A binder for the DUF4402 domain-containing protein from Bacteriovoracales faced a mixed chemical problem. The site consisted of loops and strand segments in which backbone groups seeking hydrogen bonds lay beside nonpolar side chains and a few acidic ones. A partner had to cover the nonpolar surface without leaving polar groups buried and unpaired.

Target sequence: MKVLILLLISISSYSKPIKVTQVQDLEFGILVQGDSSKIIPPNSNNPNSAVFDVTGDKNTSYSILLPTQMSISLNGSGSNPIIINNFKSVPAAGANGLLDKKGRQTIGIGATLTSINVTQPPGNYFGTFTVDVIY

Starting minibinder, 80 residues: MSEKELRELLVKQLEKDYRERRKKEGLDPNEPLNAYIVDEYQDNKAIDALLEQGIITEEDYEILKKKYKETLAKEDELNQ

Co-folded model of the target and the binder:
Amino acid sequence: MKVLILLLISISSYSKPIKVTQVQDLEFGILVQGDSSKIIPPNSNNPNSAVFDVTGDKNTSYSILLPTQMSISLNGSGSNPIIINNFKSVPAAGANGLLDKKGRQTIGIGATLTSINVTQPPGNYFGTFTVDVIY
Amino acid sequence: MSEKELRELLVKQLEKDYRERRKKEGLDPNEPLNAYIVDEYQDNKAIDALLEQGIITEEDYEILKKKYKETLAKEDELNQ
Repeated sequence: MKVLILLLISISSYSKPIKVTQVQDLEFGILVQGDSSKIIPPNSNNPNSAVFDVTGDKNTSYSILLPTQMSISLNGSGSNPIIINNFKSVPAAGANGLLDKKGRQTIGIGATLTSINVTQPPGNYFGTFTVDVIY
Repeated sequence: MSEKELRELLVKQLEKDYRERRKKEGLDPNEPLNAYIVDEYQDNKAIDALLEQGIITEEDYEILKKKYKETLAKEDELNQ
């Protein structure tokens, strides 16, 4: 009795790790003490929006995770923080990312700078935030 | 001129003043940052420069100065 051995050739594709790289900072510009809140729309063509490039497996969907809020501070020191909240992205946060046929997508990120106290110390304000992407 | 247009002119002047100060301090005038907060002196200096350059009229000048006066009045009220 002959046993037929069927050799199955499986084609393994290595999944490419998903990566996010910052291309442009979130910039609210020059503000005066007492200014009301300022909104930056999430648009990768807007020079004020944050912009991130995503790379990974072509034609693959992924999730975008945005912070609830961040702060910027005088000289980045943690002193005199100003709150930034209402983060939004294009494509929208959550399971709305889709890498193109070259395994790429650009994310535009906007947010709201809360109102500037009339006594806010003048000077340079900056801080950092993170954007997470996952398959 | 509308208040929006005046605000845009003021912001351009403040950006110019900021970049010139960065150059004088030996810093990169184009280094990005999240926000730059100006005080009353820098704000008034930029408003005065717009008037001196003939970019705005005396009427426009008073409109720009009104925001500062209103801010000070509100602060005084809160501190009473």

Nothing was measured in a laboratory: every structure was computed, and every effect was judged from the predicted interface.

In the starting model, binder residues Asn34 to Val38 hydrogen-bonded to the target backbone around Leu26 to Leu31 and Gly123 to Gly127. The binder's first helix met target Ile30 and Asp35, its second met Val32, and its third met Val118. Each step made one replacement in the parent sequence, meaning the best design up to that point.

## Step 1: Asp39Val

With Asp39Val in the binder, the complex was predicted to be less stable. The loop aspartate had rested against target Pro122, but the variant could not be placed reliably, so its contacts offered no explanation. The parent sequence was kept.

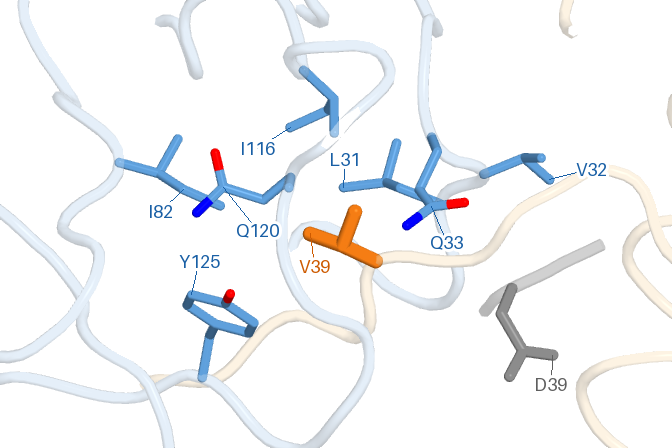
Asp39Val is laid onto the earlier pose near target Val32, Gln33 and Gln120, with the old side chain gray, the new one orange and target residues blue. Here and below, any dashes link polar atoms that lie close in one sampled model; only those that persist from model to model count as bonds in the text.

## Step 2: Leu33Ile

When Leu33Ile was evaluated, it helped predicted binding greatly. Leucine in this binder loop had only grazed the target, whereas isoleucine lay against target Gly29 and Ile30 and made a backbone hydrogen bond with Gly29. Binder Pro32 also reached target Glu27, although binder Asn34 lost its bonds to target Tyr125 and Gly127. Branching closer to the backbone may have favored a better-fitting loop shape. The replacement was carried forward.

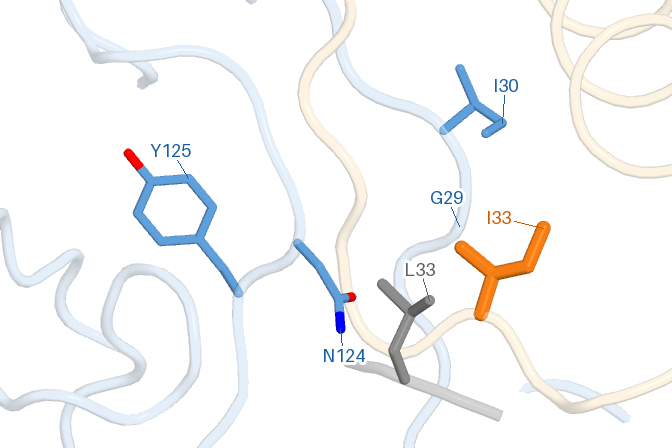
Leu33Ile is shown with target Gly29, Ile30, Asn124 and Tyr125.

## Step 3: Leu14Glu

The Leu14Glu variant was predicted to bind far less strongly than the parent sequence. Leucine in the first helix had covered target Ile30, and no dependable arrangement emerged with glutamate. A carboxylate is costly to remove from water and was probably a poor partner for that hydrocarbon surface. Leucine stayed.

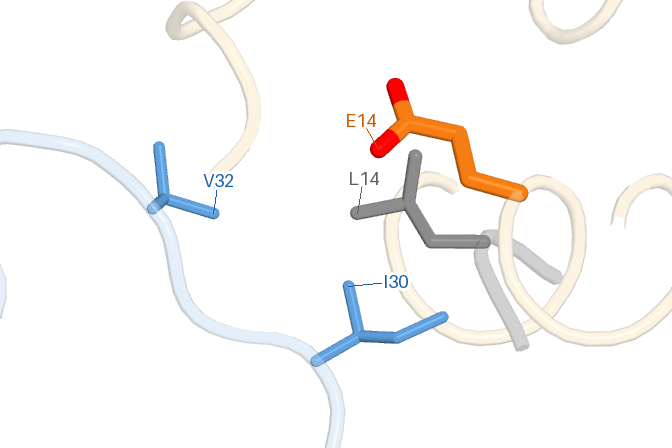
Leu14Glu is shown with target Ile30 and Val32.

## Step 4: Glu75Lys

Applied to the parent sequence, Glu75Lys favored modelled binding. Glutamate in the third helix had touched target Thr119; lysine instead lay against target Val118 and hydrogen-bonded to Gln33. Binder Arg7 also gained contact with target Val32. Lysine's hydrocarbon stem and hydrogen-donating tip plausibly suited this mixed surface, and it joined the parent sequence.

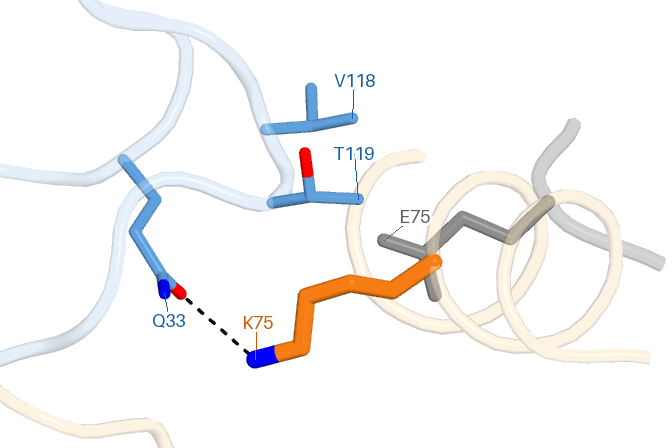
Glu75Lys is shown with target Gln33, Val118 and Thr119.

## Step 5: Asp43Val

On acquiring Asp43Val, the binder was expected to form a complex about as stable as before. Valine in the second helix settled against target Val32, which aspartate had scarcely reached. Other contacts came and went, with binder Arg7 leaving that same target residue, so gains and losses may have cancelled. The replacement was not retained.

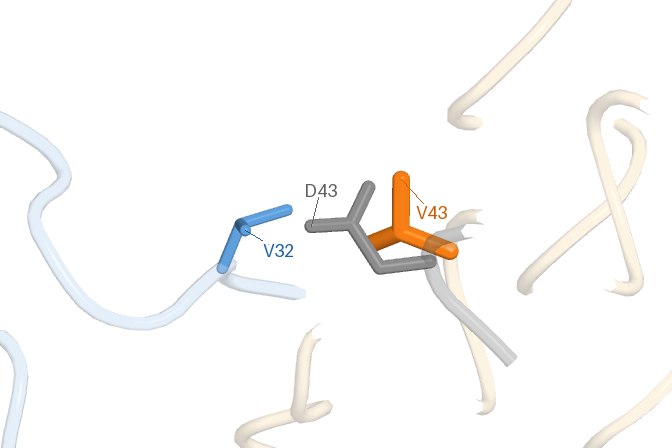
Asp43Val is shown beside target Val32.

## Step 6: Ala35His

On evaluation, Ala35His neither helped nor hurt computed binding appreciably. Histidine kept the binder strand's backbone bond to target Tyr125, added contacts with target Glu27, Phe28, Ile72 and Tyr125, and hydrogen-bonded to the Phe28 backbone. However, binder Ile33 lost its bond to target Gly29, and the first helix lost some packing, possibly offsetting the additions. Alanine remained.

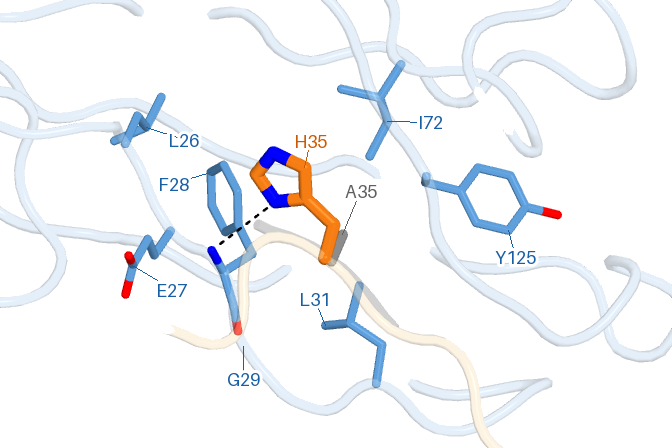
Ala35His is shown among target Glu27, Phe28, Ile72 and Tyr125.

## Step 7: Tyr36Arg

In the model, the Tyr36Arg variant seemed to bind much more weakly than the parent sequence. Arginine preserved the strand's backbone bonds to target Gly29 and Leu31 and its contact with Ile30, but exchanged packing against target Gly123 and Asn124 for a hydrogen bond to Asn124. A flexible, charged chain apparently could not reproduce the particular fit of tyrosine, which was kept.

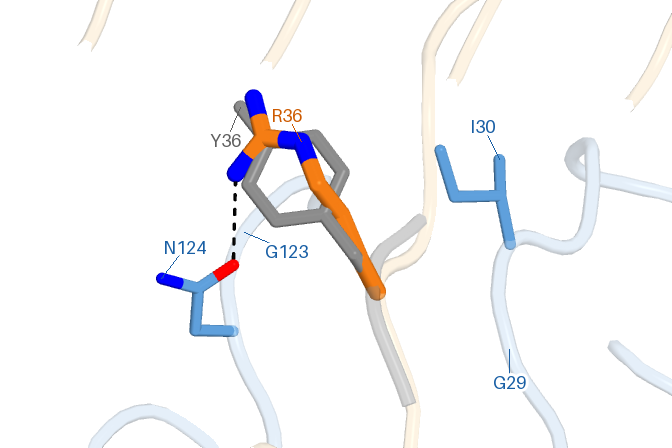
Tyr36Arg is shown with target Gly29, Ile30, Gly123 and Asn124.

## Step 8: Pro32Asn

Introduced into the parent sequence, Pro32Asn strongly disfavored predicted binding. The loop proline had leaned on target Glu27. With asparagine the binder shifted, meeting target Gln22, Thr128 and Phe129 and forming backbone bonds with Leu26 and Gly127, while binder Ile33 lost its hold on target Gly29 and Ile30. Proline's rigid ring may have kept the loop in register, and it was retained.

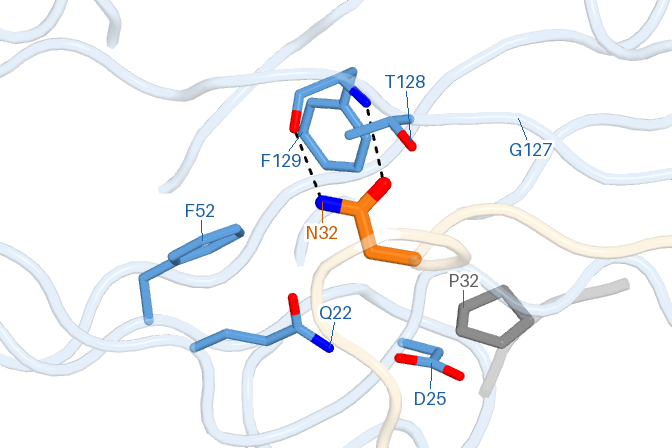
Pro32Asn is shown near target Gln22, Gly127, Thr128 and Phe129, with the old binder laid onto the new pose.

## Step 9: Val11Leu

Once the binder carried Val11Leu, the complex was predicted to be more stable. Valine in the first helix had brushed target Ile30, and leucine lightly touched both Ile30 and Val32. Its longer reach may have filled out the edge of this nonpolar patch, though such faint contacts did not establish a cause. Leucine was carried forward.

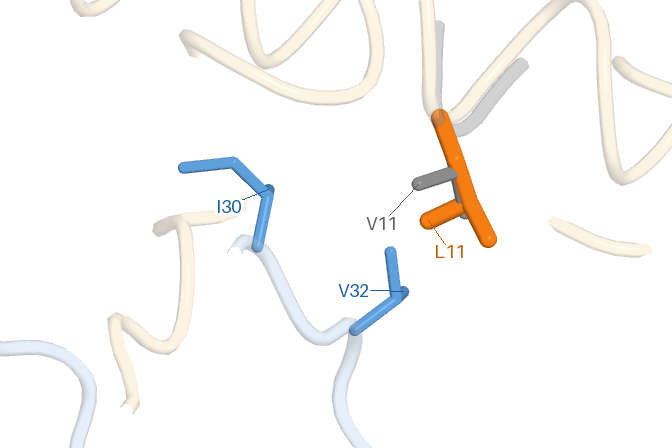
Val11Leu is shown with target Ile30 and Val32.

## Step 10: Arg7Phe

Arg7Phe was evaluated and hurt modelled binding severely. Arginine in the first helix had lain against target Val32 and formed a salt bridge with Asp35, whereas the variant had no trustworthy placement. Phenylalanine could not supply the charge pair, a likely reason for the decline. The parent sequence stood.

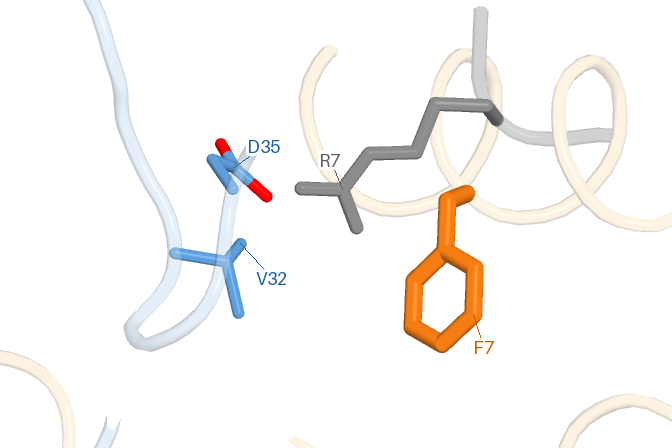
Arg7Phe is laid onto the earlier pose beside target Val32 and Asp35.

## Step 11: Pro32Lys

The Pro32Lys variant appeared, by prediction, to bind less strongly than the parent sequence. Lysine turned the loop's contact with target Glu27 into a salt bridge and hydrogen-bonded to the backbone of target Pro47. Yet binder Ile33 again lost its bond to target Gly29 and its packing against Ile30. As with asparagine, new polar contacts seemed not to repay the disturbance of the loop. Proline stayed.

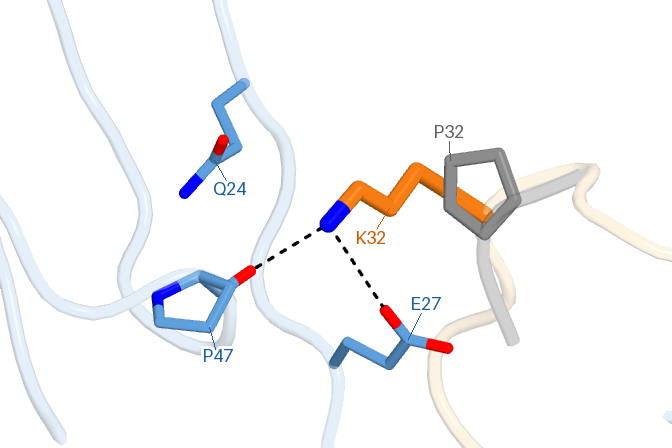
Pro32Lys is shown with target Gln24, Glu27 and Pro47.

## Step 12: Ala35Ile

Placed in the parent sequence, Ala35Ile greatly disfavored computed binding. Isoleucine retained the strand's bond to target Tyr125 and added packing against Phe28, Ile72 and Tyr125, but binder Ile33 and Asn34 lost bonds to target Gly29 and Leu26, respectively. Since histidine had been tolerated, the difficulty was probably bulk branching next to the backbone rather than size alone. Alanine was kept.

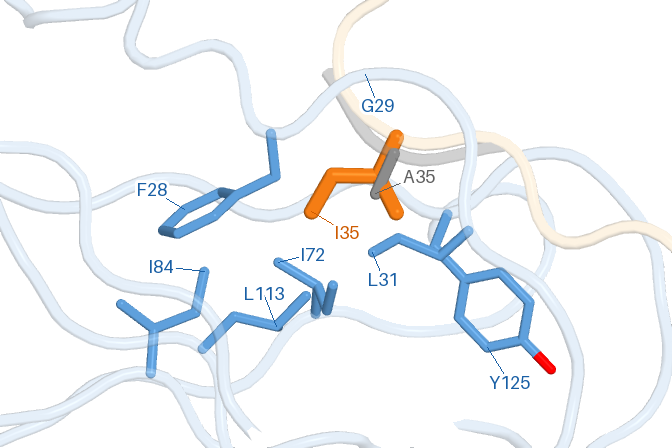
Ala35Ile is shown among target Phe28, Leu31, Ile72 and Tyr125.

## Step 13: Val38Asn

With Val38Asn, the complex was expected to be far less stable. This binder residue, just beyond the strand, kept its backbone bond to target Leu31 but no longer packed against target Val32. No other contact changed, which suggested that the nonpolar meeting of the valines mattered and that an amide could not replace it. The variant was set aside.

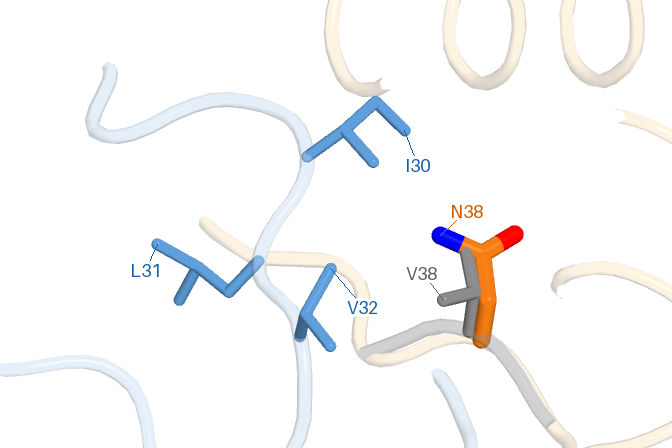
Val38Asn is shown with target Ile30, Leu31 and Val32.

## Step 14: Glu15Trp

Evaluation of Glu15Trp showed a large loss in predicted binding. Glutamate in the first helix had contacted target Ile30, and tryptophan extended onto Gly29 as well. Binder Ile33 lost both its packing and its hydrogen bond with target Gly29, so the indole may have competed with the loop for space. Glutamate remained.

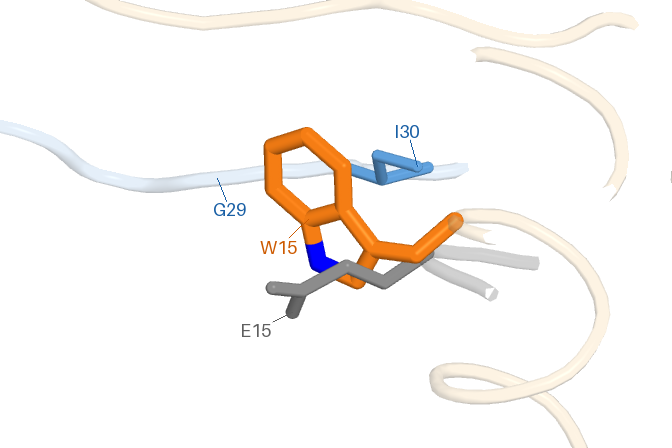
Glu15Trp is shown with target Gly29 and Ile30.

## Step 15: Leu14Ala

The Leu14Ala variant was modelled as binding much less strongly than the parent sequence. Alanine hardly reached target Ile30 from the first helix, and binder Leu78 lost contact with target Thr119. Together with the glutamate result, this implied a need for a side chain both nonpolar and long enough to span the gap. Leucine was retained.

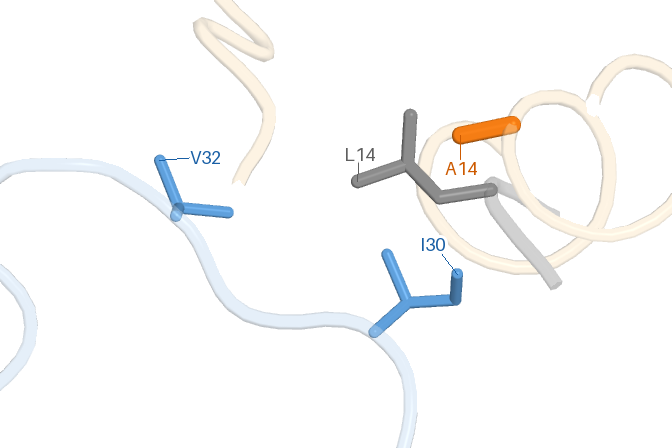
Leu14Ala is shown with target Ile30 and Val32.

## Step 16: Asn34Pro

Applied to the parent sequence, Asn34Pro was roughly neutral for predicted binding. Proline gave up asparagine's hydrogen bond to the target Leu26 backbone but preserved the loop's backbone bonds with target Phe28 and Gly29 and its contact with Phe126. The side-chain amide thus seemed dispensable, or proline's rigidity made up for it. The parent sequence was unchanged.

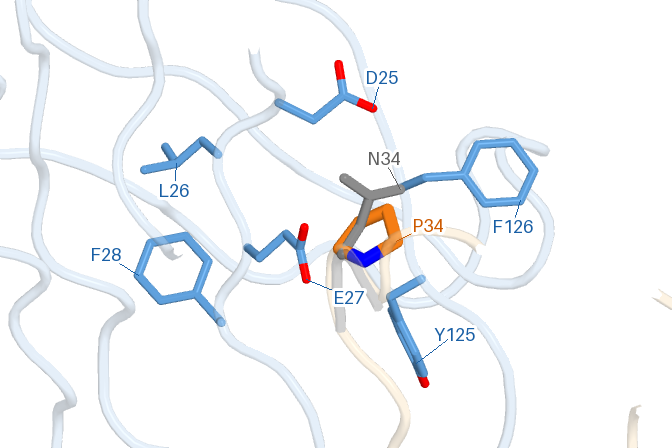
Asn34Pro is shown with target Leu26, Phe28 and Phe126.

## Step 17: Tyr36Trp

Given Tyr36Trp, the binder was predicted to form a much less stable complex. Tryptophan made the same backbone bonds from the strand to target Gly29 and Leu31 and likewise touched Ile30, Gly123 and Asn124. The contacts did not explain the loss, although the arginine result also pointed to a specific preference for tyrosine. The replacement was dropped.

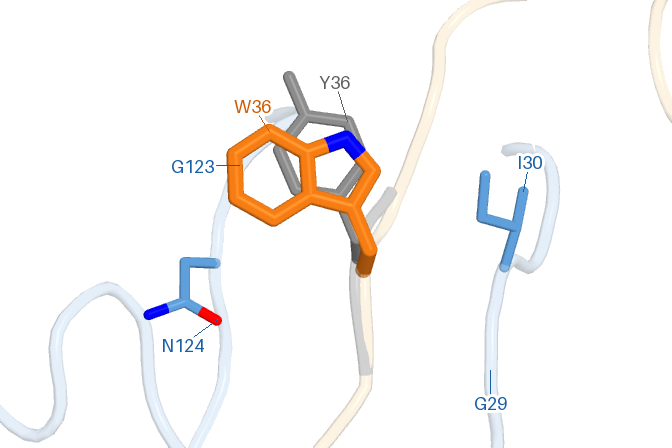
Tyr36Trp is shown with target Gly29, Ile30, Gly123 and Asn124.

## Step 18: Arg7Leu

When evaluated, Arg7Leu hurt computed binding greatly. Leucine lost the salt bridge to target Asp35 and the contact with Val32, merely skimming Ile30. Further along the first helix, binder Leu14 and Glu15 came away from target Ile30. With phenylalanine also disfavored, the charge pair appeared to anchor this helix. Arginine stayed.

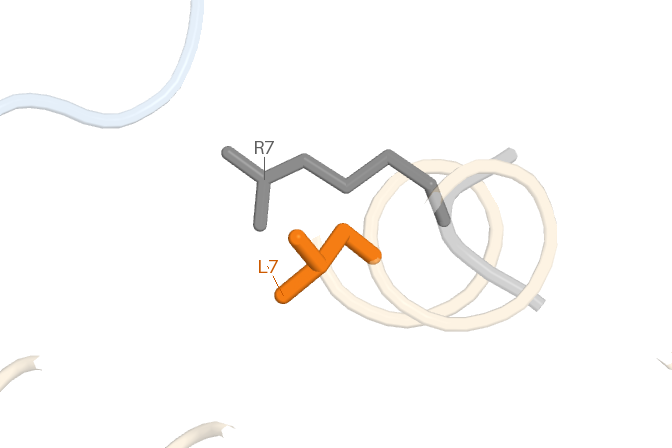
Arg7Leu is shown with the old binder laid onto the new pose and no target residue close enough to be drawn.

## The resulting design

The best design overall was Val11Leu/Leu33Ile/Glu75Lys, which ranked far above the start and had a confidently predicted interface.

Its sequence was: MSEKELRELLLKQLEKDYRERRKKEGLDPNEPINAYIVDEYQDNKAIDALLEQGIITEEDYEILKKKYKETLAKKDELNQ

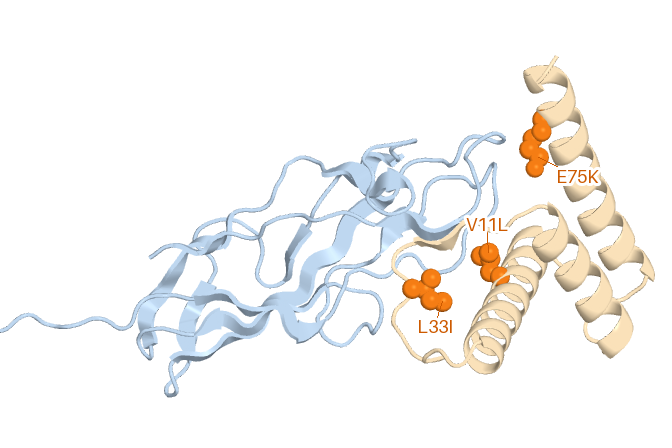
The whole complex is shown with the target pale blue, the binder pale orange and the side chains that differ from the start as orange spheres.

The predictions favored a binder whose residues 33 to 38 paired with the target backbone. On the binder, they preferred rigid proline at 32, branched isoleucine at 33, alanine or histidine at 35, tyrosine specifically at 36 and nonpolar valine at 38, while 34 accepted asparagine or proline. Binder Ile37 sat among target Leu31, Ile116, Pro122 and Tyr125 but was never varied, and aspartate was preferred to valine at binder position 39.

Around this segment, the models favored binder leucines at 11 and 14 near target Ile30, arginine at 7 opposite target Asp35, and lysine at 75 beside target Gln33 and Val118. They disfavored removing that arginine's charge, shortening or charging binder Leu14, and making binder Val38 polar. They also disfavored asparagine or lysine at binder position 32, isoleucine at 35 and tryptophan at 15, each of which added contacts of its own while loosening the loop's hold on target Gly29.